Mutating a nanobody against Vairimorpha glutaredoxin

The starting design was a nanobody modelled against one face of a glutaredoxin from Vairimorpha. All structures and binding effects described here were computed, not measured, and may be mistaken. Residues are numbered sequentially along each chain, not by an antibody scheme.

Target sequence: MEDLTLQQALYQNDNFMIVRKGCPFCAEASRMLHYKKIKITEYDKDEYTKLKEEAQEKYKHRTFPLIVLDKQFVGGCSDLKKKSDIE

Starting nanobody: QVQLQESGGGLVQPGGSLRLSCAASGSDFSILVMGWYRQDPGKGRELVALIDTGLSALYAGSVKGRFTISRDNAKNTVYLEMSSLKPEDTAVYYCNALAEARSGRLYTFWGQGTQVTVSS

Predicted starting complex, target first:
Amino acid sequence: MEDLTLQQALYQNDNFMIVRKGCPFCAEASRMLHYKKIKITEYDKDEYTKLKEEAQEKYKHRTFPLIVLDKQFVGGCSDLKKKSDIE
Amino acid sequence: QVQLQESGGGLVQPGGSLRLSCAASGSDFSILVMGWYRQDPGKGRELVALIDTGLSALYAGSVKGRFTISRDNAKNTVYLEMSSLKPEDTAVYYCNALAEARSGRLYTFWGQGTQVTVSS
Repeated sequence: MEDLTLQQALYQNDNFMIVRKGCPFCAEASRMLHYKKIKITEYDKDEYTKLKEEAQEKYKHRTFPLIVLDKQFVGGCSDLKKKSDIE
Repeated sequence: QVQLQESGGGLVQPGGSLRLSCAASGSDFSILVMGWYRQDPGKGRELVALIDTGLSALYAGSVKGRFTISRDNAKNTVYLEMSSLKPEDTAVYYCNALAEARSGRLYTFWGQGTQVTVSS
């Protein structure tokens, strides 16, 4: 229902991800970030359709989750795991 | 690189109005996402309002209907029109800009703040 733009999400959040209801990869990403004490705002793709559309076009990433950390696009759950292994 | 200068703060009575201005320099203003945060001493900053490059605005629930953000790209200035002011609006108000470099990296810039005090 929110008409939030990607610029607005990036402005107010260092960390956010766009998620799908019932998505196991979204749940896994959320658990990983919570375990690392990383505060993240979750935007449901069906509630934030303008944000989803703009993020998919900018980042060329059509699956969920779509993860942004430190205002930088990370990717999906598998990309988050790769970043986590390096740390 | 981006410099931000706030003005327009002051002391007002409850129910009063103020207009804050933030003049930006050092970058192409038309590509900046601009906004206002406020902060009480010892607390974190709270988003008040923002306006993106497409002129879409977002407001905190506590100020919706009372505050209006706008921008004048010809004057490199963002404004916050505040009305129906309440004592809880008392804070230092900071202008903030988000810029995207050609590399895609995002940078944030802050002004030094302007005090707004709402007191009888």

The nanobody sat around Tyr11, on a helix of the target. Its Val33, Tyr37, Leu47, Leu50 and Leu98 surrounded that tyrosine, while Asn96 and the backbone of Gly35 hydrogen bonded to it. In CDR2, Asp52, Thr53 and Ser56 made hydrogen bonds among the target's Thr5, Gln7 and Gln8. In CDR3, Leu98 and Leu106 rested against the target's Leu10 and Lys71, Thr108 also met Lys71, and Glu100 formed a salt bridge with the target's Lys58. Each trial mutated the best nanobody so far, called the template.

Trial 1 changed glycine 35 to tyrosine and aspartate 52 to glutamine, and predicted affinity was severely compromised. Gly35, in CDR1, had held the target's Tyr11 through its backbone, and Asp52 had hydrogen bonded to Thr5 and Gln8. The variant could not be placed reliably, so its contacts are unknown. A ring in place of a hydrogen may have crowded Tyr11, though the longer, neutral glutamine could also have contributed.

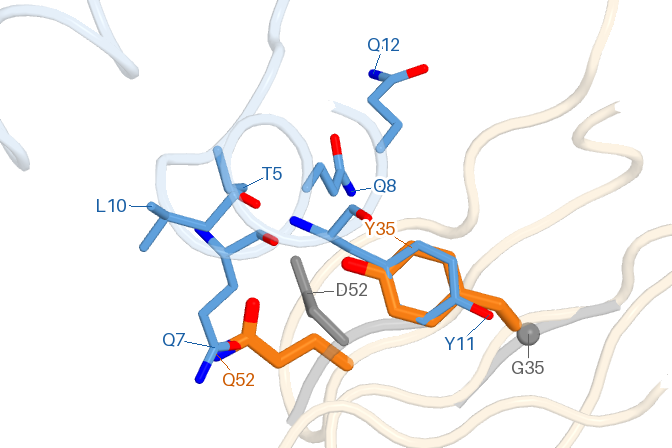
Aspartate 52 to glutamine and glycine 35 to tyrosine, laid onto the template's pose near target Thr5, Gln8 and Tyr11, with old side chains gray, new ones orange and target residues blue. Here and below, any dashes link polar atoms that lie close in one sampled model; the text counts only contacts that most of the models share.

In trial 2, aspartate 52 to glutamate with arginine 105 to phenylalanine made the nanobody bind worse in the prediction. Glu52 kept the hydrogen bonds to the target's Thr5 and Gln8 and lay more broadly against both, while Phe105 settled against Gln72, which arginine had only grazed. However, the binder's Thr53 lost its packing against Gln7. The longer acid may have disturbed its neighbour, but the two mutations were not separated.

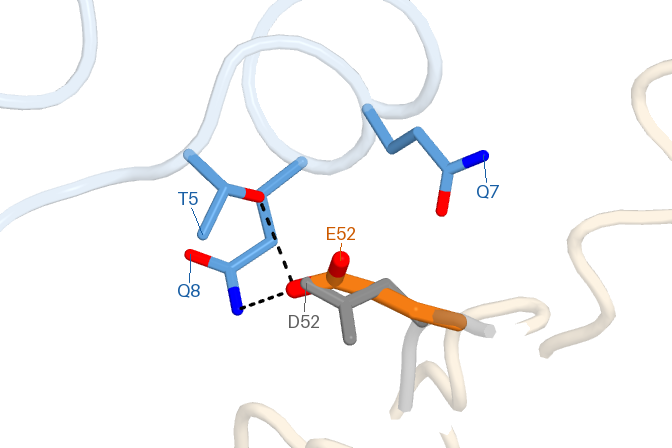
Aspartate 52 to glutamate, with target Thr5, Gln7 and Gln8.

Trial 3 combined leucine 98 to phenylalanine with arginine 105 to serine, and the calculation suggested much poorer binding. No dependable pose emerged. Leu98 had fitted among the target's Leu10, Tyr11 and Lys71, whereas Arg105 had little contact to lose, so a rigid ring misfitting that space is the likelier explanation.

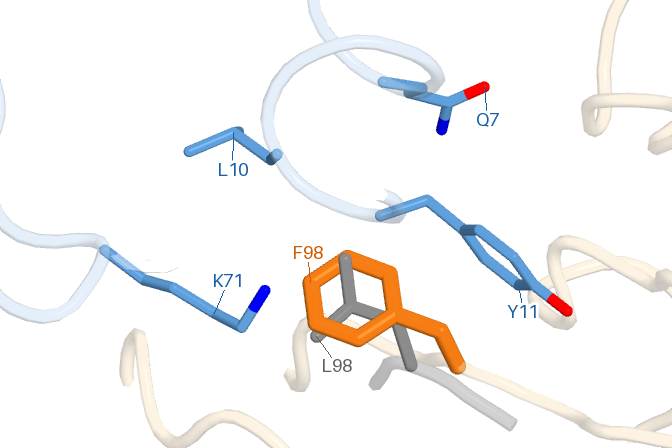
Leucine 98 to phenylalanine, with target Leu10, Tyr11 and Lys71.

In trial 4, glycine 35 to alanine with leucine 58 to isoleucine seemed to diminish predicted affinity sharply. Leu58, in CDR2, had only brushed the target's Leu4, Gln8 and Gln12. Both changes were chemically modest, yet the variant's placement was uncertain. Possibly even a methyl group at 35 obstructed Tyr11's approach to the binder's backbone.

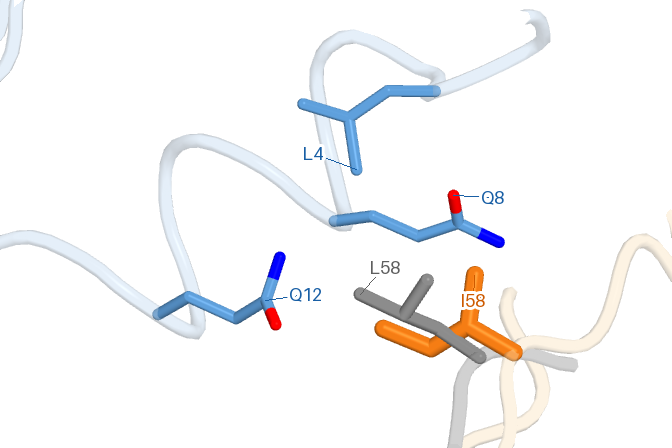
Leucine 58 to isoleucine, with target Leu4, Gln8 and Gln12.

The trial 5 variant, valine 33 to tyrosine with glycine 35 to tyrosine, was modelled as by far the weaker binder beside the template. Val33 had lain against the target's Gln7 and Tyr11. No trustworthy complex formed, perhaps because two added rings filled the space that the target's own tyrosine needed.

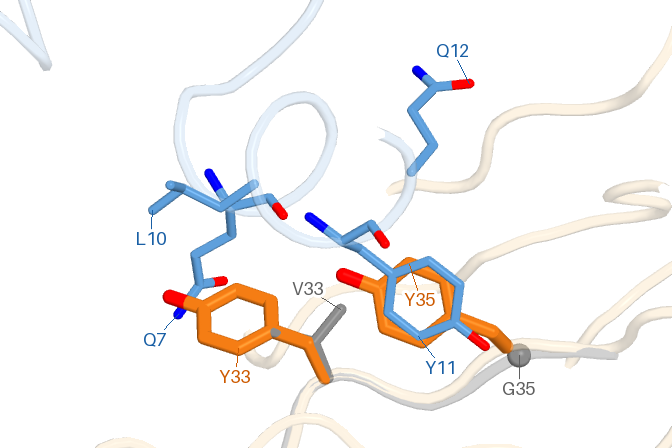
Valine 33 to tyrosine and glycine 35 to tyrosine, laid onto the template's pose near target Gln7 and Tyr11.

For trial 6, glycine 35 to asparagine with aspartate 52 to arginine, computed affinity was badly compromised. The variant found no settled position. Asparagine added bulk beside the target's Tyr11, and arginine replaced a short hydrogen bond acceptor next to Thr5 and Gln8 with a long, positive donor. Either could have been responsible.

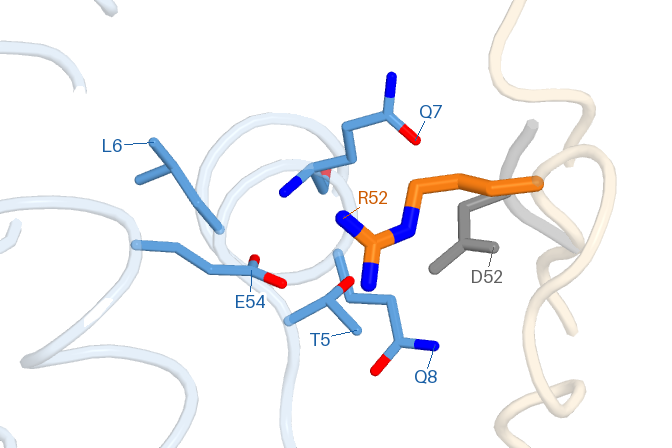
Aspartate 52 to arginine, laid onto the template's pose near target Thr5, Gln7 and Gln8.

In trial 7, valine 33 to leucine with leucine 106 to aspartate was predicted to make binding far worse. Leucine needed more room than valine beside the target's Gln7 and Tyr11. Aspartate might have paired with Lys71, but it also brought a charge close to the nonpolar Leu10. Without a credible pose, neither idea could be checked.

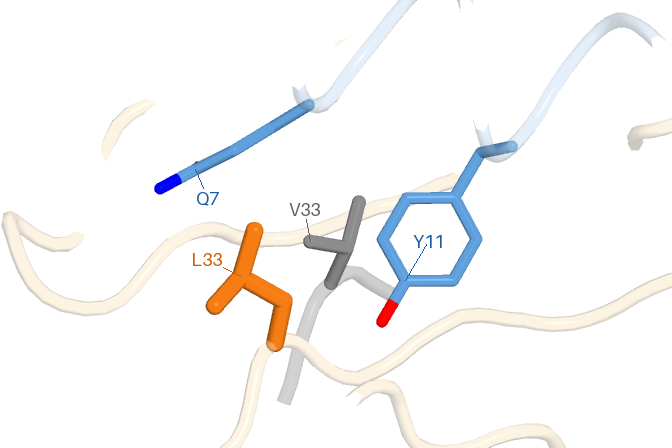
Valine 33 to leucine, with target Gln7 and Tyr11.

Trial 8 changed methionine 34 to leucine and leucine 58 to valine, and modelling suggested better binding. Position 34 remained at the fringe of the target's Tyr11, but Val58 nestled against Gln8, which leucine had merely skimmed. The binder's Asp52 also drew against Gln8 and its Lys64 gained a salt bridge with the target's Glu2, although Thr108 left Lys71. The shorter valine may have let this edge sit closer, though Leu34 may share the credit. This variant became the template.

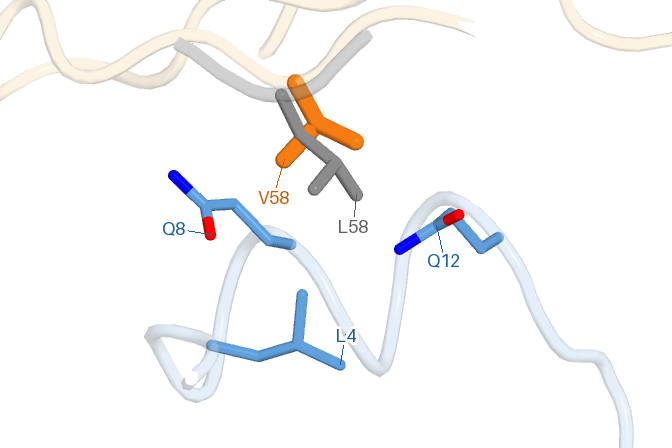
Leucine 58 to valine, with target Leu4, Gln8 and Gln12.

In trial 9, glycine 35 to lysine with leucine 106 to tyrosine seemed to cut expected affinity steeply. The pose was unresolved. Tyrosine enlarged the side chain facing the target's Leu10 and Lys71, while lysine put length and charge into the largely nonpolar surroundings of Tyr11, plausibly the greater problem.

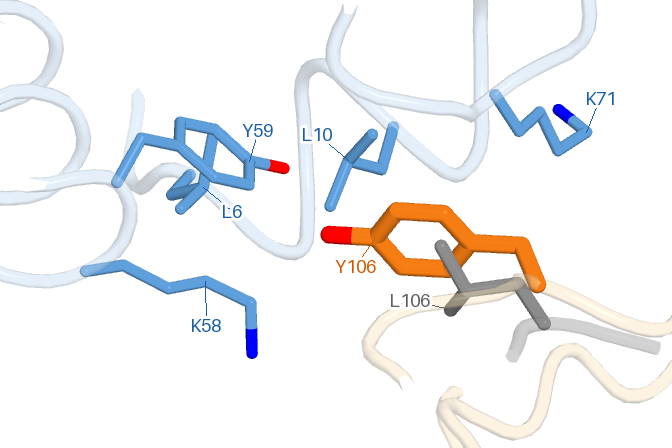
Leucine 106 to tyrosine, laid onto the template's pose near target Leu10, Lys58 and Lys71.

The trial 10 variant, serine 103 to asparagine with leucine 106 to phenylalanine, was predicted to be neither clearly stronger nor weaker than the template. Position 103 made no lasting contact in either form. Phe106 met the target's Leu10 and Lys71 as leucine had, and the binder's Gly104 gained a backbone hydrogen bond to Gln72. A ring apparently fitted at 106, but with no net benefit, and neither mutation was kept.

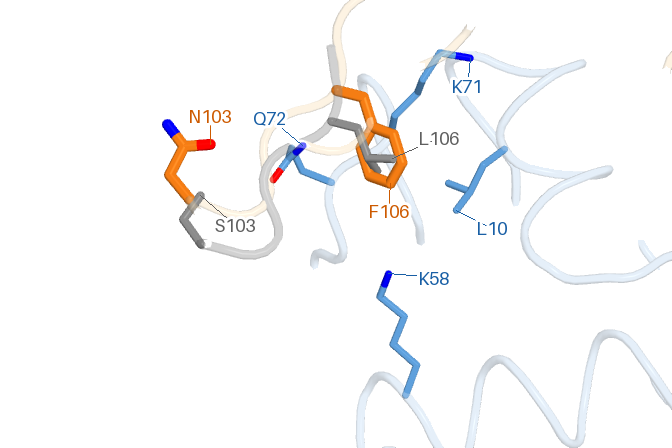
Leucine 106 to phenylalanine and serine 103 to asparagine, with target Leu10, Lys71 and Gln72.

With threonine 53 to histidine and valine 58 to tyrosine in trial 11, predicted affinity was heavily compromised. Thr53 had gripped the target's Gln7 through both backbone and side chain, and Val58 had rested on Gln8. The variant had no convincing pose, suggesting that one or both rings were too large for this close approach to the helix.

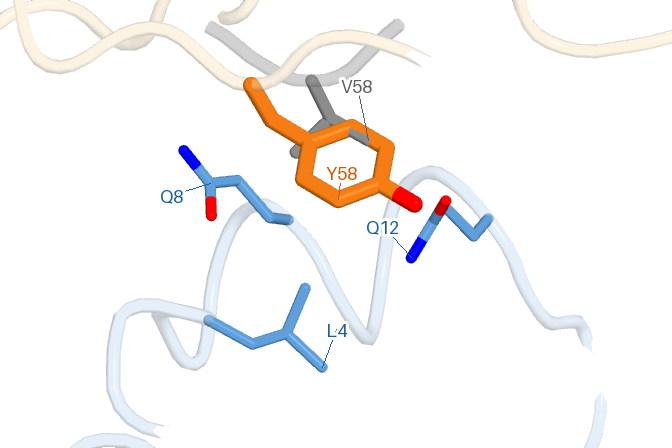
Valine 58 to tyrosine, with target Leu4, Gln8 and Gln12.

In trial 12, glycine 35 to tryptophan with leucine 50 to valine made the modelled binding much worse. The nanobody adopted a different pose. Trp35 lay against the target's Gln8 and Tyr11, without the backbone hydrogen bond that glycine had made. Val50 reached only Tyr11, whereas the template's leucine had spanned Gln8, Tyr11 and Gln12. Shrinking a neighbour apparently did not make room for tryptophan in the original arrangement.

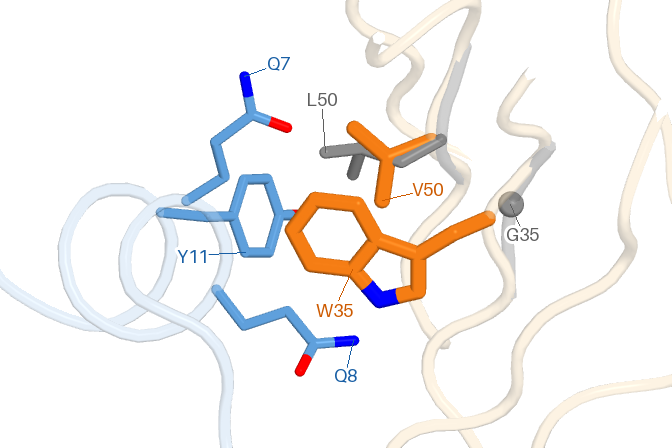
Leucine 50 to valine and glycine 35 to tryptophan, with the old binder laid onto the new pose near target Gln7, Gln8 and Tyr11.

Trial 13 paired leucine 50 to asparagine with asparagine 96 to phenylalanine, and the prediction pointed to far poorer binding. Asn50 hydrogen bonded to the target's Gln8 and Gln12, and the binder's Leu32 and Thr108 picked up contacts with Gln7 and Lys71. But Phe96 kept only its backbone bond and packing with Tyr11, having no polar group in its side chain. The binder's Leu47 also came away from Tyr11, and Asp52 from Gln8. The new hydrogen bonds probably could not repay a looser hold on the central tyrosine.

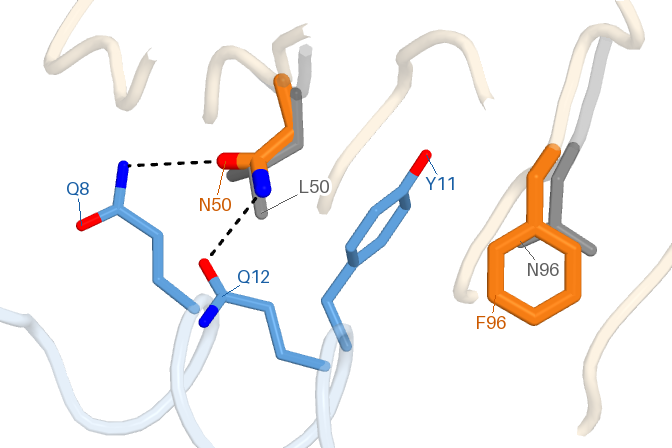
Leucine 50 to asparagine and asparagine 96 to phenylalanine, with target Gln8, Tyr11 and Gln12.

In trial 14, asparagine 96 to glutamate with leucine 98 to valine seemed to diminish computed affinity greatly. No reliable placement was found. Glutamate may have buried a charge where the neutral amide had bonded to the target's Tyr11, and valine may have been too short to bridge Leu10, Tyr11 and Lys71.

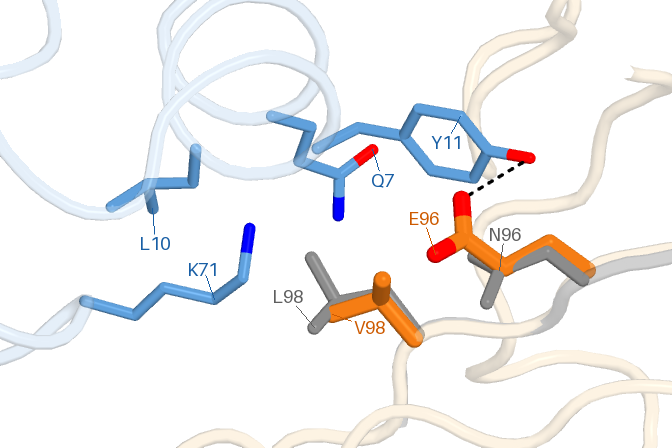
Leucine 98 to valine and asparagine 96 to glutamate, with target Leu10, Tyr11 and Lys71.

The trial 15 variant, alanine 57 to threonine with leucine 106 to asparagine, was predicted to be a stronger binder than the template. Position 57 stayed marginal to the target's Gln8. Asn106 gave up Leu10 but remained against Lys71 and hydrogen bonded to its backbone. The binder's Thr108 returned to Lys71, while Asp52 lost its packing against Gln8. A neutral amide can donate a hydrogen bond to a loop's backbone, which leucine, phenylalanine and charged aspartate side chains cannot. That may explain the gain, although Thr57 was not tested apart. Both mutations entered the template.

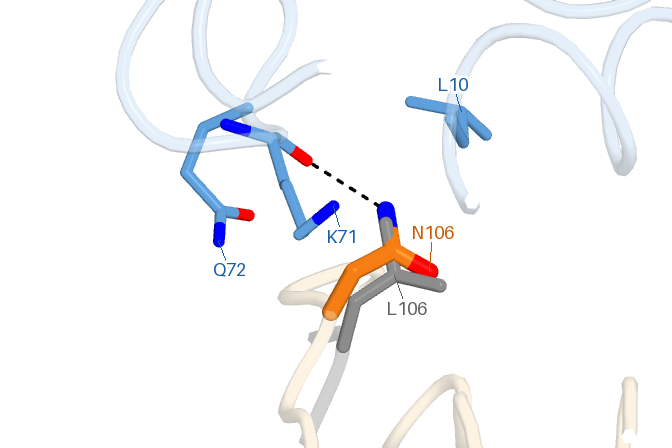
Leucine 106 to asparagine, with target Leu10, Lys71 and Gln72.

For trial 16, glycine 35 to serine with glutamate 100 to tyrosine, expected affinity was deeply compromised. The variant could not be positioned with confidence. Tyrosine removed the charge that had paired with the target's Lys58, and serine again placed a side chain beside Tyr11.

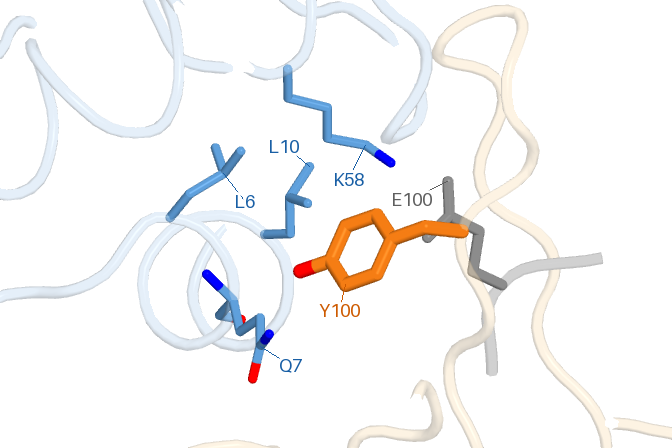
Glutamate 100 to tyrosine, with target Gln7, Leu10 and Lys58.

In trial 17, asparagine 96 to phenylalanine with glutamate 100 to tyrosine made predicted binding far worse, with no well-defined pose. The mutations removed the amide that bonded to the target's Tyr11 and the acid that paired with Lys58. Aromatic bulk seemed a poor substitute for these polar partners, though their separate costs remained unknown.

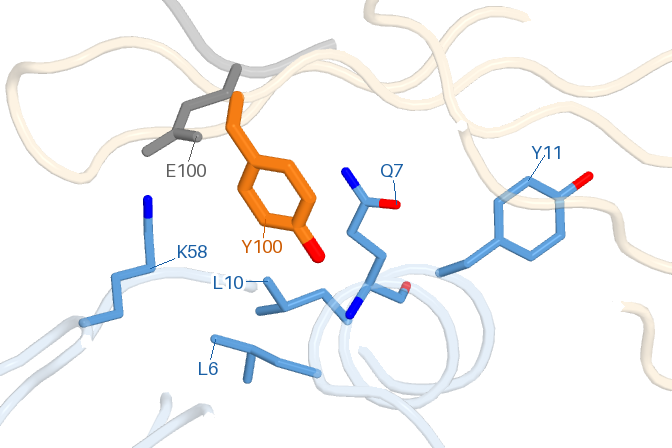
Glutamate 100 to tyrosine, laid onto the template's pose near target Leu10, Tyr11 and Lys58.

The best design was the trial 15 variant, carrying methionine 34 to leucine, alanine 57 to threonine, leucine 58 to valine and leucine 106 to asparagine. It was predicted to bind far better than the start, with a confidently modelled interface.

Final nanobody: QVQLQESGGGLVQPGGSLRLSCAASGSDFSILVLGWYRQDPGKGRELVALIDTGLSTVYAGSVKGRFTISRDNAKNTVYLEMSSLKPEDTAVYYCNALAEARSGRNYTFWGQGTQVTVSS

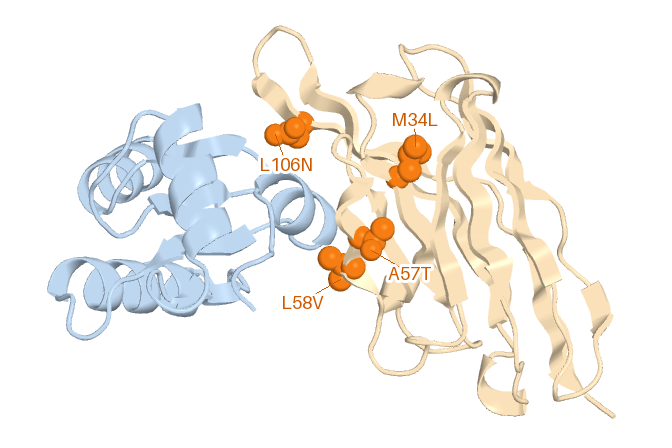
The final complex, with the target pale blue, the binder pale orange and the side chains that differ from the start as orange spheres.

The predictions favor a binder that preserves its cradle for the target's Tyr11: glycine at 35, a neutral amide at 96, and Val33, Tyr37, Leu47, Leu50 and Leu98 as the walls. Every variant with a side chain at 35, however small, fared much worse. They also favor short polar residues, Asp52, Thr53 and Ser56, facing the target's Thr5, Gln7 and Gln8, and an acid at 100 facing Lys58. The predicted gains came with changes at the rim, including a compact valine at 58 against Gln8 and an asparagine at 106 bonding to the backbone of Lys71. Because mutations always came in pairs, these preferences are inferences. On that evidence, the changes to avoid are added bulk or charge around Tyr11, longer side chains at 52 and 53, and aromatic rings in place of the binder's polar anchors.